The target is a DUF2158 domain-containing protein from Acinetobacter: MGIQAEVSFQPGDVVKLKSGGVKMTVSHQTSADSYFCVWFNKNDDLQSTTVKVNVLEACKEPERSQAAPLKTQHSW

The starting binder is an antibody Fv, numbered sequentially along each chain: VH: EVQLVESGAEVKKPGASVKVSCKASGYTFTRHFMHWVRQAPGQRLEWMGWILPSNGETKYSQKFQDRVTITRDTSASTAYMELSSLRSEDTAIYYCARDPLGRKKERRIQSAFSLAYWGQGTLVTVSS VL: QSALTQPASVSGSPGQSITISCTGTSSEVAGFDIVSWFQQHPGKAPKLMLYDVSKRPSGVSSRFSGSKSGNTASLTISGLQAEDEADYYCSSVIENPRVVFGGGTKLTVL

A model of the two together, with the target as the first chain:
Amino acid sequence: MGIQAEVSFQPGDVVKLKSGGVKMTVSHQTSADSYFCVWFNKNDDLQSTTVKVNVLEACKEPERSQAAPLKTQHSW
Amino acid sequence: EVQLVESGAEVKKPGASVKVSCKASGYTFTRHFMHWVRQAPGQRLEWMGWILPSNGETKYSQKFQDRVTITRDTSASTAYMELSSLRSEDTAIYYCARDPLGRKKERRIQSAFSLAYWGQGTLVTVSS
Amino acid sequence: QSALTQPASVSGSPGQSITISCTGTSSEVAGFDIVSWFQQHPGKAPKLMLYDVSKRPSGVSSRFSGSKSGNTASLTISGLQAEDEADYYCSSVIENPRVVFGGGTKLTVL
Repeated sequence: MGIQAEVSFQPGDVVKLKSGGVKMTVSHQTSADSYFCVWFNKNDDLQSTTVKVNVLEACKEPERSQAAPLKTQHSW
Repeated sequence: EVQLVESGAEVKKPGASVKVSCKASGYTFTRHFMHWVRQAPGQRLEWMGWILPSNGETKYSQKFQDRVTITRDTSASTAYMELSSLRSEDTAIYYCARDPLGRKKERRIQSAFSLAYWGQGTLVTVSS
Repeated sequence: QSALTQPASVSGSPGQSITISCTGTSSEVAGFDIVSWFQQHPGKAPKLMLYDVSKRPSGVSSRFSGSKSGNTASLTISGLQAEDEADYYCSSVIENPRVVFGGGTKLTVL
């Protein structure tokens, strides 16, 4: 699939559906146009979904504390 | 403290099914992926699938998806792997394994697909 | 399609450093830093030595280090010891987050 979308995400990015909903963390890209996303629900249970890039938007919430990246991501 | 205890060895005939259990303790079962991996004698590790116990979501290796079913019982903190239509080449040790994710504030979500804690392995022998 | 490719065997003498490679041979391998290394002694379950390319779990010696360049990840063991003799497997993630393993590398310590 030759997807030409300009929007892309990196592991660790915080996103949500354009329609609203929970904040999710991008784990990795699963295909040319989809990402595997994870989050913890209100009971701290791990949840996941695969979502197409065109229904996601970045969350612009300020980070209060975050681990500094330890390694630069690159293709394997 | 984290322990994964698998059910005992099994001997099966071709065409039968086997269901291996993996009882987890020492952590909250619903907060981690559970994987199943097998290894035939002298062969490489083969990933079979994962389950997310909180909602029952699974993903299977394409090699096994027609014959494997992974389930769980959250009240028993136990995952199950069932392999049907057994053949002699299914003789292997079957492992369950959990991701390395730590406590919530130290969790690195992208490491969810590694395998830090392993069960002791269950030998399944398929012979006529 | 293609699994991860590892050399079948490597060897070294006590005290030396050795490197085991793991090469992704498919365009389907994710472009993320999701590579793990496992040590397996005969009759034992695999033990996680490194994940996320270079992160060591608690209790794993700093003699074990990891890196990647292009499509190749590397496990380096410095100060080689007799107990390092084992099989070593790499793993990564492909589409629809499925885990894949390399074919394994037998390390012999002479």

All structures and outcomes here are computed rather than measured, so real binding may differ.

What happens when the starting design receives heavy-chain Leu101→Arg and Arg108→Tyr, both in CDR-H3? The pair is predicted to be harmful. One edit adds a positive charge and the other trades one for an aromatic ring, but the antibody cannot be placed reliably on the target before or after, so no contact explains the decline. The starting design remains the incumbent.

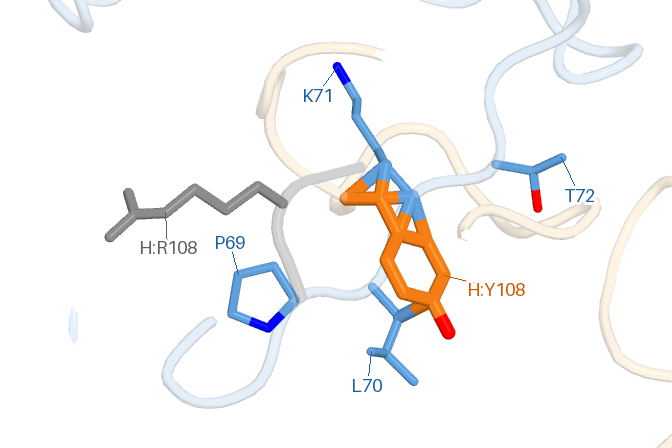
Heavy-chain Arg108→Tyr near target Pro69, Leu70, Lys71 and Thr72, with the old binder overlaid on the new pose, the old side chain gray, the new one orange and the target blue. Here and below, any dashes link polar atoms that lie close in one sampled model; the text counts only contacts that most of the models share.

How does a design with heavy-chain Arg31→Tyr in CDR-H1 and light-chain Asp33→Phe in CDR-L1 fare? These edits are predicted to be damaging, and neither is kept. Both replace a charged side chain with an aromatic one. The binding position stays uncertain, leaving no contacts to account for the result.

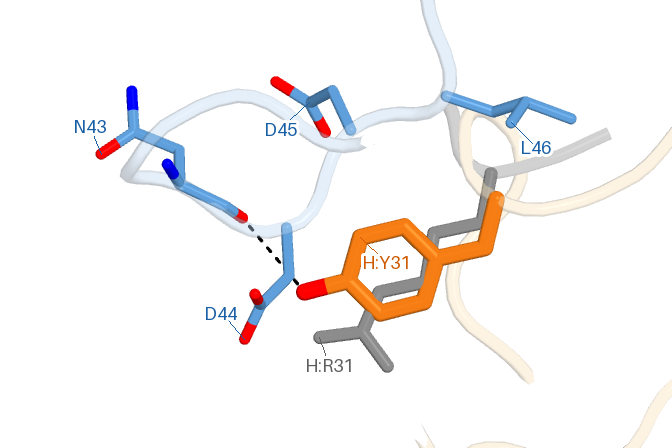
Heavy-chain Arg31→Tyr with target Asn43, Asp44, Asp45 and Leu46.

What comes of heavy-chain Pro100→Leu in CDR-H3 together with light-chain Ala30→Gly in CDR-L1? The combination is predicted to be advantageous and becomes the incumbent. The antibody now takes a definable position on the target, although neither new residue makes a consistent contact. Removing proline and introducing glycine both free the backbone, which may let the loops adopt a better-fitting shape. Their separate contributions are unknown.

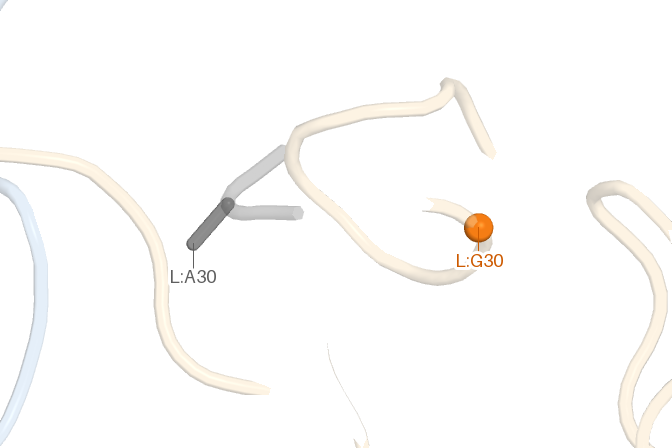
Light-chain Ala30→Gly, with the old binder overlaid on the new pose and no target residue near enough to draw.

What is the effect of heavy-chain His32→Tyr in CDR-H1? The edit is predicted to be helpful and is carried forward. Either ring only grazes target Leu46, but the antibody shifts. Heavy-chain Leu101 now lies against target Phe36 and Val38, and heavy-chain Ile109 reaches target Phe40, while heavy-chain Phe33 leaves target Val38. The benefit therefore seems indirect, with the larger ring perhaps helping to seat CDR-H3 on a hydrophobic patch.

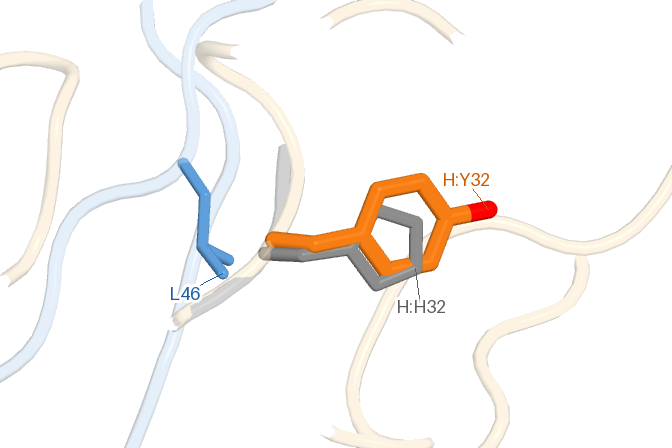
Heavy-chain His32→Tyr beside target Leu46, with the old binder overlaid on the new pose.

How does light-chain Pro97→Gly, in CDR-L3, compare with the incumbent? It is predicted to be harmful, so proline stays. The proline ring rests against target His28 and Phe36, whereas glycine only brushes target His28 and Thr30. As the antibody moves, heavy-chain Trp50 meets target Phe36 and heavy-chain Glu57 hydrogen-bonds to target Ser48, but heavy-chain Ser54 loses its bond to target Gln47. This spot probably needs a side chain to fill the space beside the target's rings.

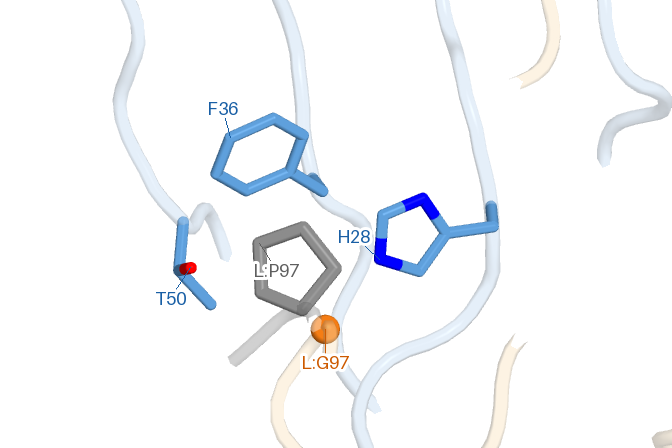
Light-chain Pro97→Gly with target His28, Phe36 and Thr50.

What does heavy-chain Ser111→Pro do in CDR-H3? The edit is predicted to be severely damaging and is discarded. Serine sits against target Pro11 and uses its backbone to hydrogen-bond with target Ser27. With proline, the complex has no dependable arrangement. Proline lacks a backbone NH and restricts the loop's shape, and either property could disrupt that bond.

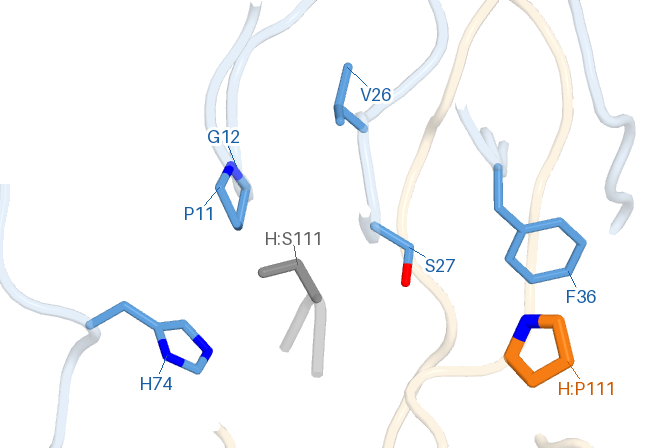
Heavy-chain Ser111→Pro, overlaid on the earlier design's pose, amid target Pro11, Gly12, Val26 and Ser27.

What follows from heavy-chain Leu52→Thr in CDR-H2 plus light-chain Tyr51→Ser in the framework? Together they are predicted to be harmful, and the incumbent stands. Leucine nestles against target Leu46 and Gln47, while the shorter, more polar threonine hardly reaches Leu46. The light-chain edit removes a faint contact with target His74. The antibody shifts and finds some new packing, but loses hydrogen bonds from heavy-chain Arg31 to the backbone of target Asp44 and from heavy-chain Ser54 to target Gln47. Losing leucine is a plausible cause, though the pairing leaves that open.

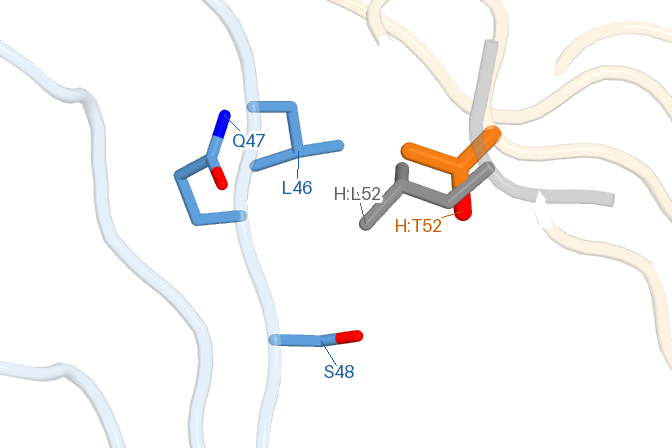
Heavy-chain Leu52→Thr with target Leu46, Gln47 and Ser48.

What about light-chain Pro97→Ser in CDR-L3? This design is predicted to be highly advantageous and takes over as the incumbent. Serine keeps proline's contacts with target His28 and Phe36 and adds a hydrogen bond to His28. The antibody resettles, and heavy-chain Leu101 gives up target Leu46 and gains target Ser27. The heavy-chain Trp50 and Glu57 contacts seen with glycine also appear, so they alone are unlikely to explain the gain. More probably, a small hydroxyl side chain both fills the space and pairs with the histidine.

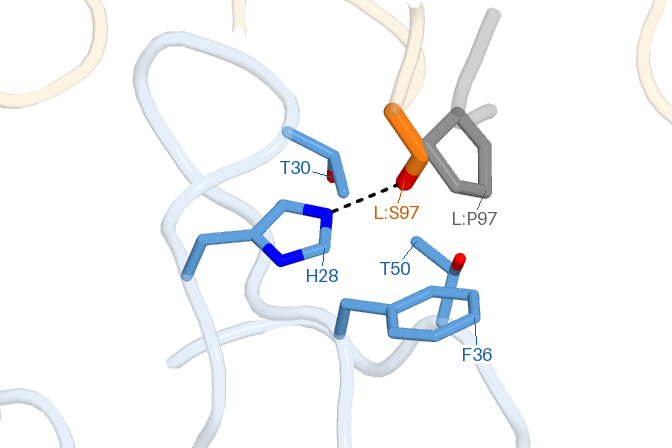
Light-chain Pro97→Ser with target His28, Thr30, Phe36 and Thr50.

How does the design respond to light-chain Val93→Gly, also in CDR-L3? The predicted effect is very harmful, and valine is retained. Valine presses against target His28, but glycine makes no lasting contact, and light-chain Ser97 stops packing against that histidine too. A new contact between heavy-chain Leu52 and target Ser48 does not compensate. Valine's branched side chain likely covers the ring and steadies the loop around it.

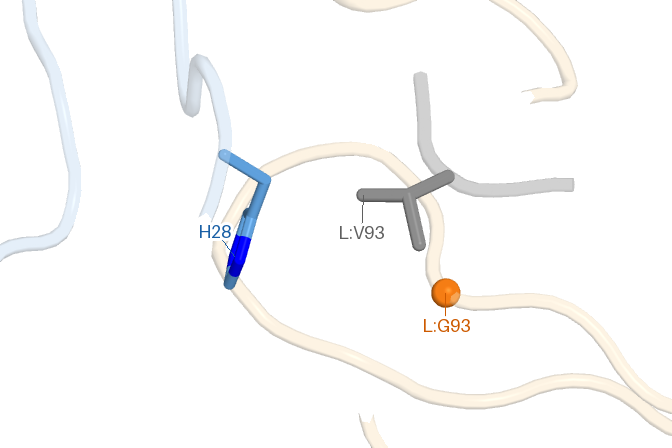
Light-chain Val93→Gly beside target His28.

What results from heavy-chain Phe33→Pro in CDR-H1? It is predicted to be damaging and is not adopted. Phenylalanine spans target Phe36 and Leu46, whereas proline reaches only Leu46. Light-chain Ser97 also loses touch with target Phe36. A large ring appears better suited to bridging these hydrophobic side chains.

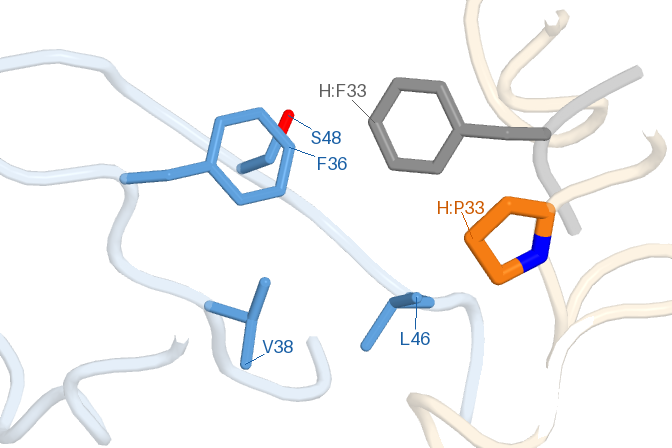
Heavy-chain Phe33→Pro with target Phe36, Val38, Leu46 and Ser48.

Where does heavy-chain Thr30→Ser, in the same loop, leave the design? The edit is predicted to be tolerated, with essentially no change, so the incumbent keeps threonine. Both residues lie against target Asp45, hydrogen-bond to it, and form a backbone-to-backbone bond with target Leu46. Serine preserves the hydroxyl, suggesting that threonine's extra methyl group adds little.

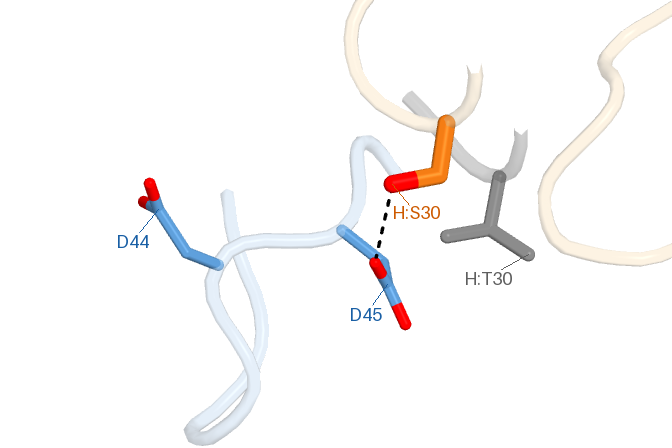
Heavy-chain Thr30→Ser with target Asp44 and Asp45.

How do heavy-chain Leu52→Ile in CDR-H2 and Phe113→Leu in CDR-H3 work out together? The pair is predicted to be strongly harmful and is dropped. Isoleucine only skims target Phe36, Leu46 and Ser48, in place of leucine's close fit against target Leu46 and Gln47. The new Leu113 still meets target His28, as phenylalanine does. The antibody shifts, breaking the bonds from heavy-chain Ser54 to target Gln47 and from heavy-chain Ser111 to target Ser27. Both edits preserve hydrophobicity, so shape probably matters, but the damage cannot be assigned to either one.

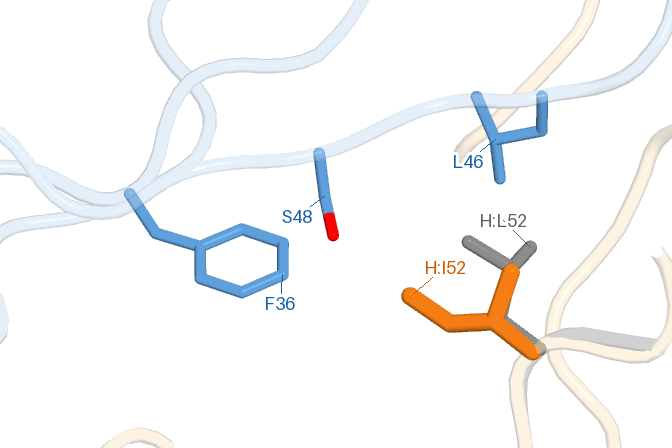
Heavy-chain Leu52→Ile with target Phe36, Leu46 and Ser48, the old binder overlaid on the new pose.

What happens with light-chain Val93→Ala and Asn96→Ala, both in CDR-L3? This design is predicted to be very damaging, leaving the incumbent in place. Ala93 keeps contact with target His28, but Ala96 merely grazes target Thr30, where asparagine forms a backbone-to-backbone hydrogen bond. In the heavy chain, Leu101 comes away from target Ser27 and Phe36, and Ser111 loses its bond to target Ser27. Alanine has the same backbone groups as asparagine, so the lost bond at position 96 suggests a change in loop shape, which either edit could cause.

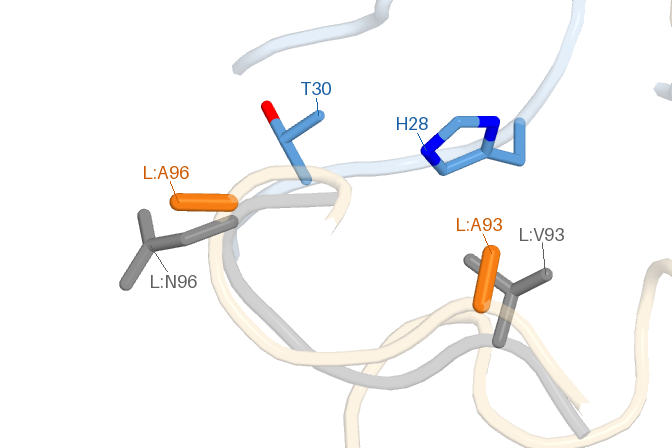
Light-chain Val93→Ala and Asn96→Ala with target His28 and Thr30.

What is the outcome of light-chain Ser97→Phe in CDR-L3? The edit is predicted to be severely harmful, and serine stays. In place of serine's hydrogen bond to target His28 and its fit against target His28 and Phe36, there is no reliable docking at all. Phenylalanine cannot supply that bond and is probably too bulky for a space that accommodates proline or serine.

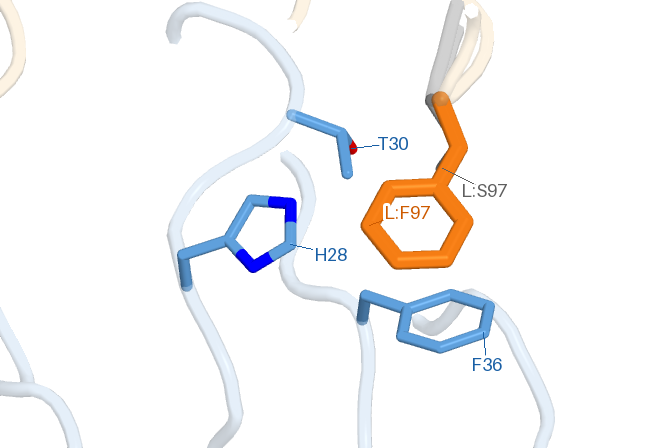
Light-chain Ser97→Phe with target His28, Thr30 and Phe36.

How does heavy-chain Gly102→Val in CDR-H3 fare alongside light-chain Val29→Gln in CDR-L1? The combination is predicted to be damaging and is set aside. Glycine lightly touches target Phe40 and Leu46, but its replacement makes no regular contact. Light-chain Val29 lies along target Gln29, Thr30 and Ser31, while glutamine only brushes target Ser31 and Ala32. Heavy-chain Phe33 gains contacts, yet heavy-chain Leu101 loses target Ser27, Phe36 and Val38. Restricting the backbone next to Leu101 could explain this, although neither edit is tested alone.

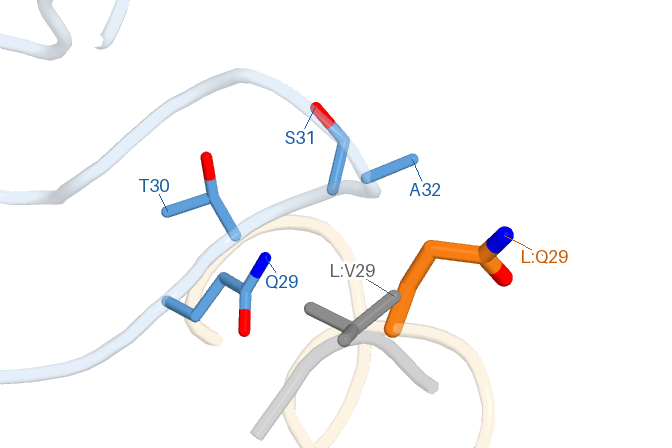
Light-chain Val29→Gln with target Gln29, Thr30, Ser31 and Ala32.

What does heavy-chain Phe113→His do in CDR-H3? It is predicted to be highly damaging, so phenylalanine remains. The phenyl ring sits firmly against target His28, whereas histidine makes only glancing contact with target His28 and Phe36, and the antibody shifts. The site seems to prefer a larger, nonpolar ring to a smaller, polar one.

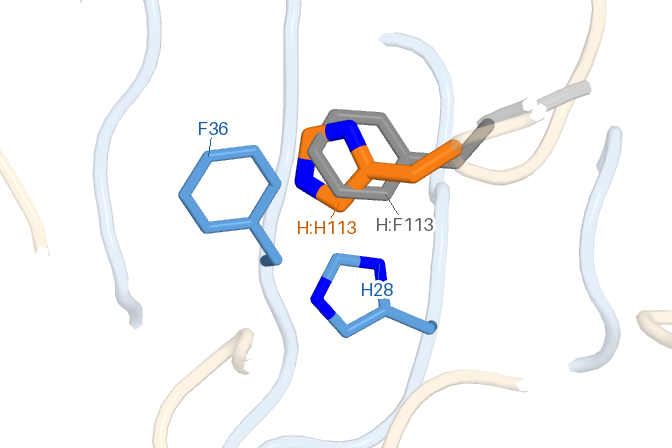
Heavy-chain Phe113→His with target His28 and Phe36, the old binder overlaid on the new pose.

What comes of light-chain Val29→Leu in CDR-L1? This edit is predicted to be harmless but brings no gain, and the incumbent is unchanged. Leucine keeps none of valine's steady contacts with target Gln29, Thr30 and Ser31. Those contacts may therefore contribute little, which also cautions against blaming their loss for the decline in the design containing glutamine.

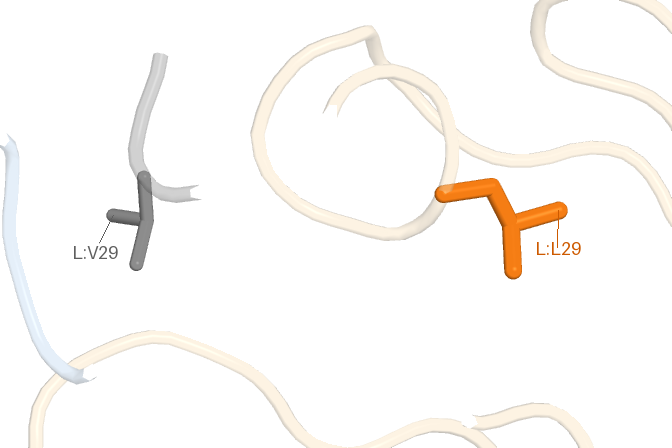
Light-chain Val29→Leu, with the old binder overlaid on the new pose and no target residue near enough to draw.

The best design overall carries heavy-chain His32→Tyr and Pro100→Leu with light-chain Ala30→Gly and Pro97→Ser. It is predicted to be far better than the start and has a confidently modelled interface.

Its sequences are: VH: EVQLVESGAEVKKPGASVKVSCKASGYTFTRYFMHWVRQAPGQRLEWMGWILPSNGETKYSQKFQDRVTITRDTSASTAYMELSSLRSEDTAIYYCARDLLGRKKERRIQSAFSLAYWGQGTLVTVSS VL: QSALTQPASVSGSPGQSITISCTGTSSEVGGFDIVSWFQQHPGKAPKLMLYDVSKRPSGVSSRFSGSKSGNTASLTISGLQAEDEADYYCSSVIENSRVVFGGGTKLTVL

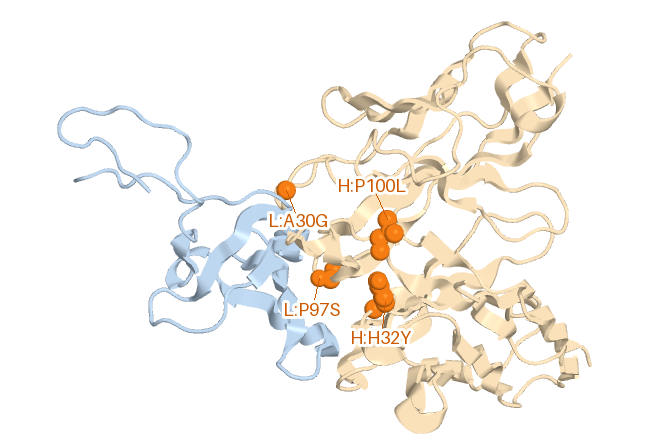
The whole final complex, with the target pale blue, the binder pale orange and the side chains that differ from the start as orange spheres.

The predictions favor a binder that closely surrounds target His28, with a small hydrogen-bonding serine at light-chain 97, a branched valine at light-chain 93 and a nonpolar ring at heavy-chain 113. They also favor hydrophobic cover for target Phe36, Val38, Phe40 and Leu46, shared among heavy-chain Phe33, Trp50, Leu52, Leu101 and Ile109. Heavy-chain Tyr32, and heavy-chain Leu100 paired with light-chain Gly30, seem to help mainly by positioning the loops.

Around this core, the modelled interface relies on polar contacts. Heavy-chain 30 offers a hydroxyl to target Asp45, from either threonine or serine, and heavy-chain Ser111 and light-chain Asn96 make backbone bonds to target Ser27 and Thr30. Heavy-chain Arg31 and Lys104 form salt bridges with target Asp44, as heavy-chain Arg108 does with target Glu61, though no design isolates their value. Light-chain 29 accepts valine or leucine.

The predictions argue against glycine at light-chain 93 or 97, a bulky ring at light-chain 97, histidine at heavy-chain 113 and proline at heavy-chain 33 or 111. Less certainly, because the edits come in pairs, they also disfavor threonine or isoleucine at heavy-chain 52 and valine at heavy-chain 102.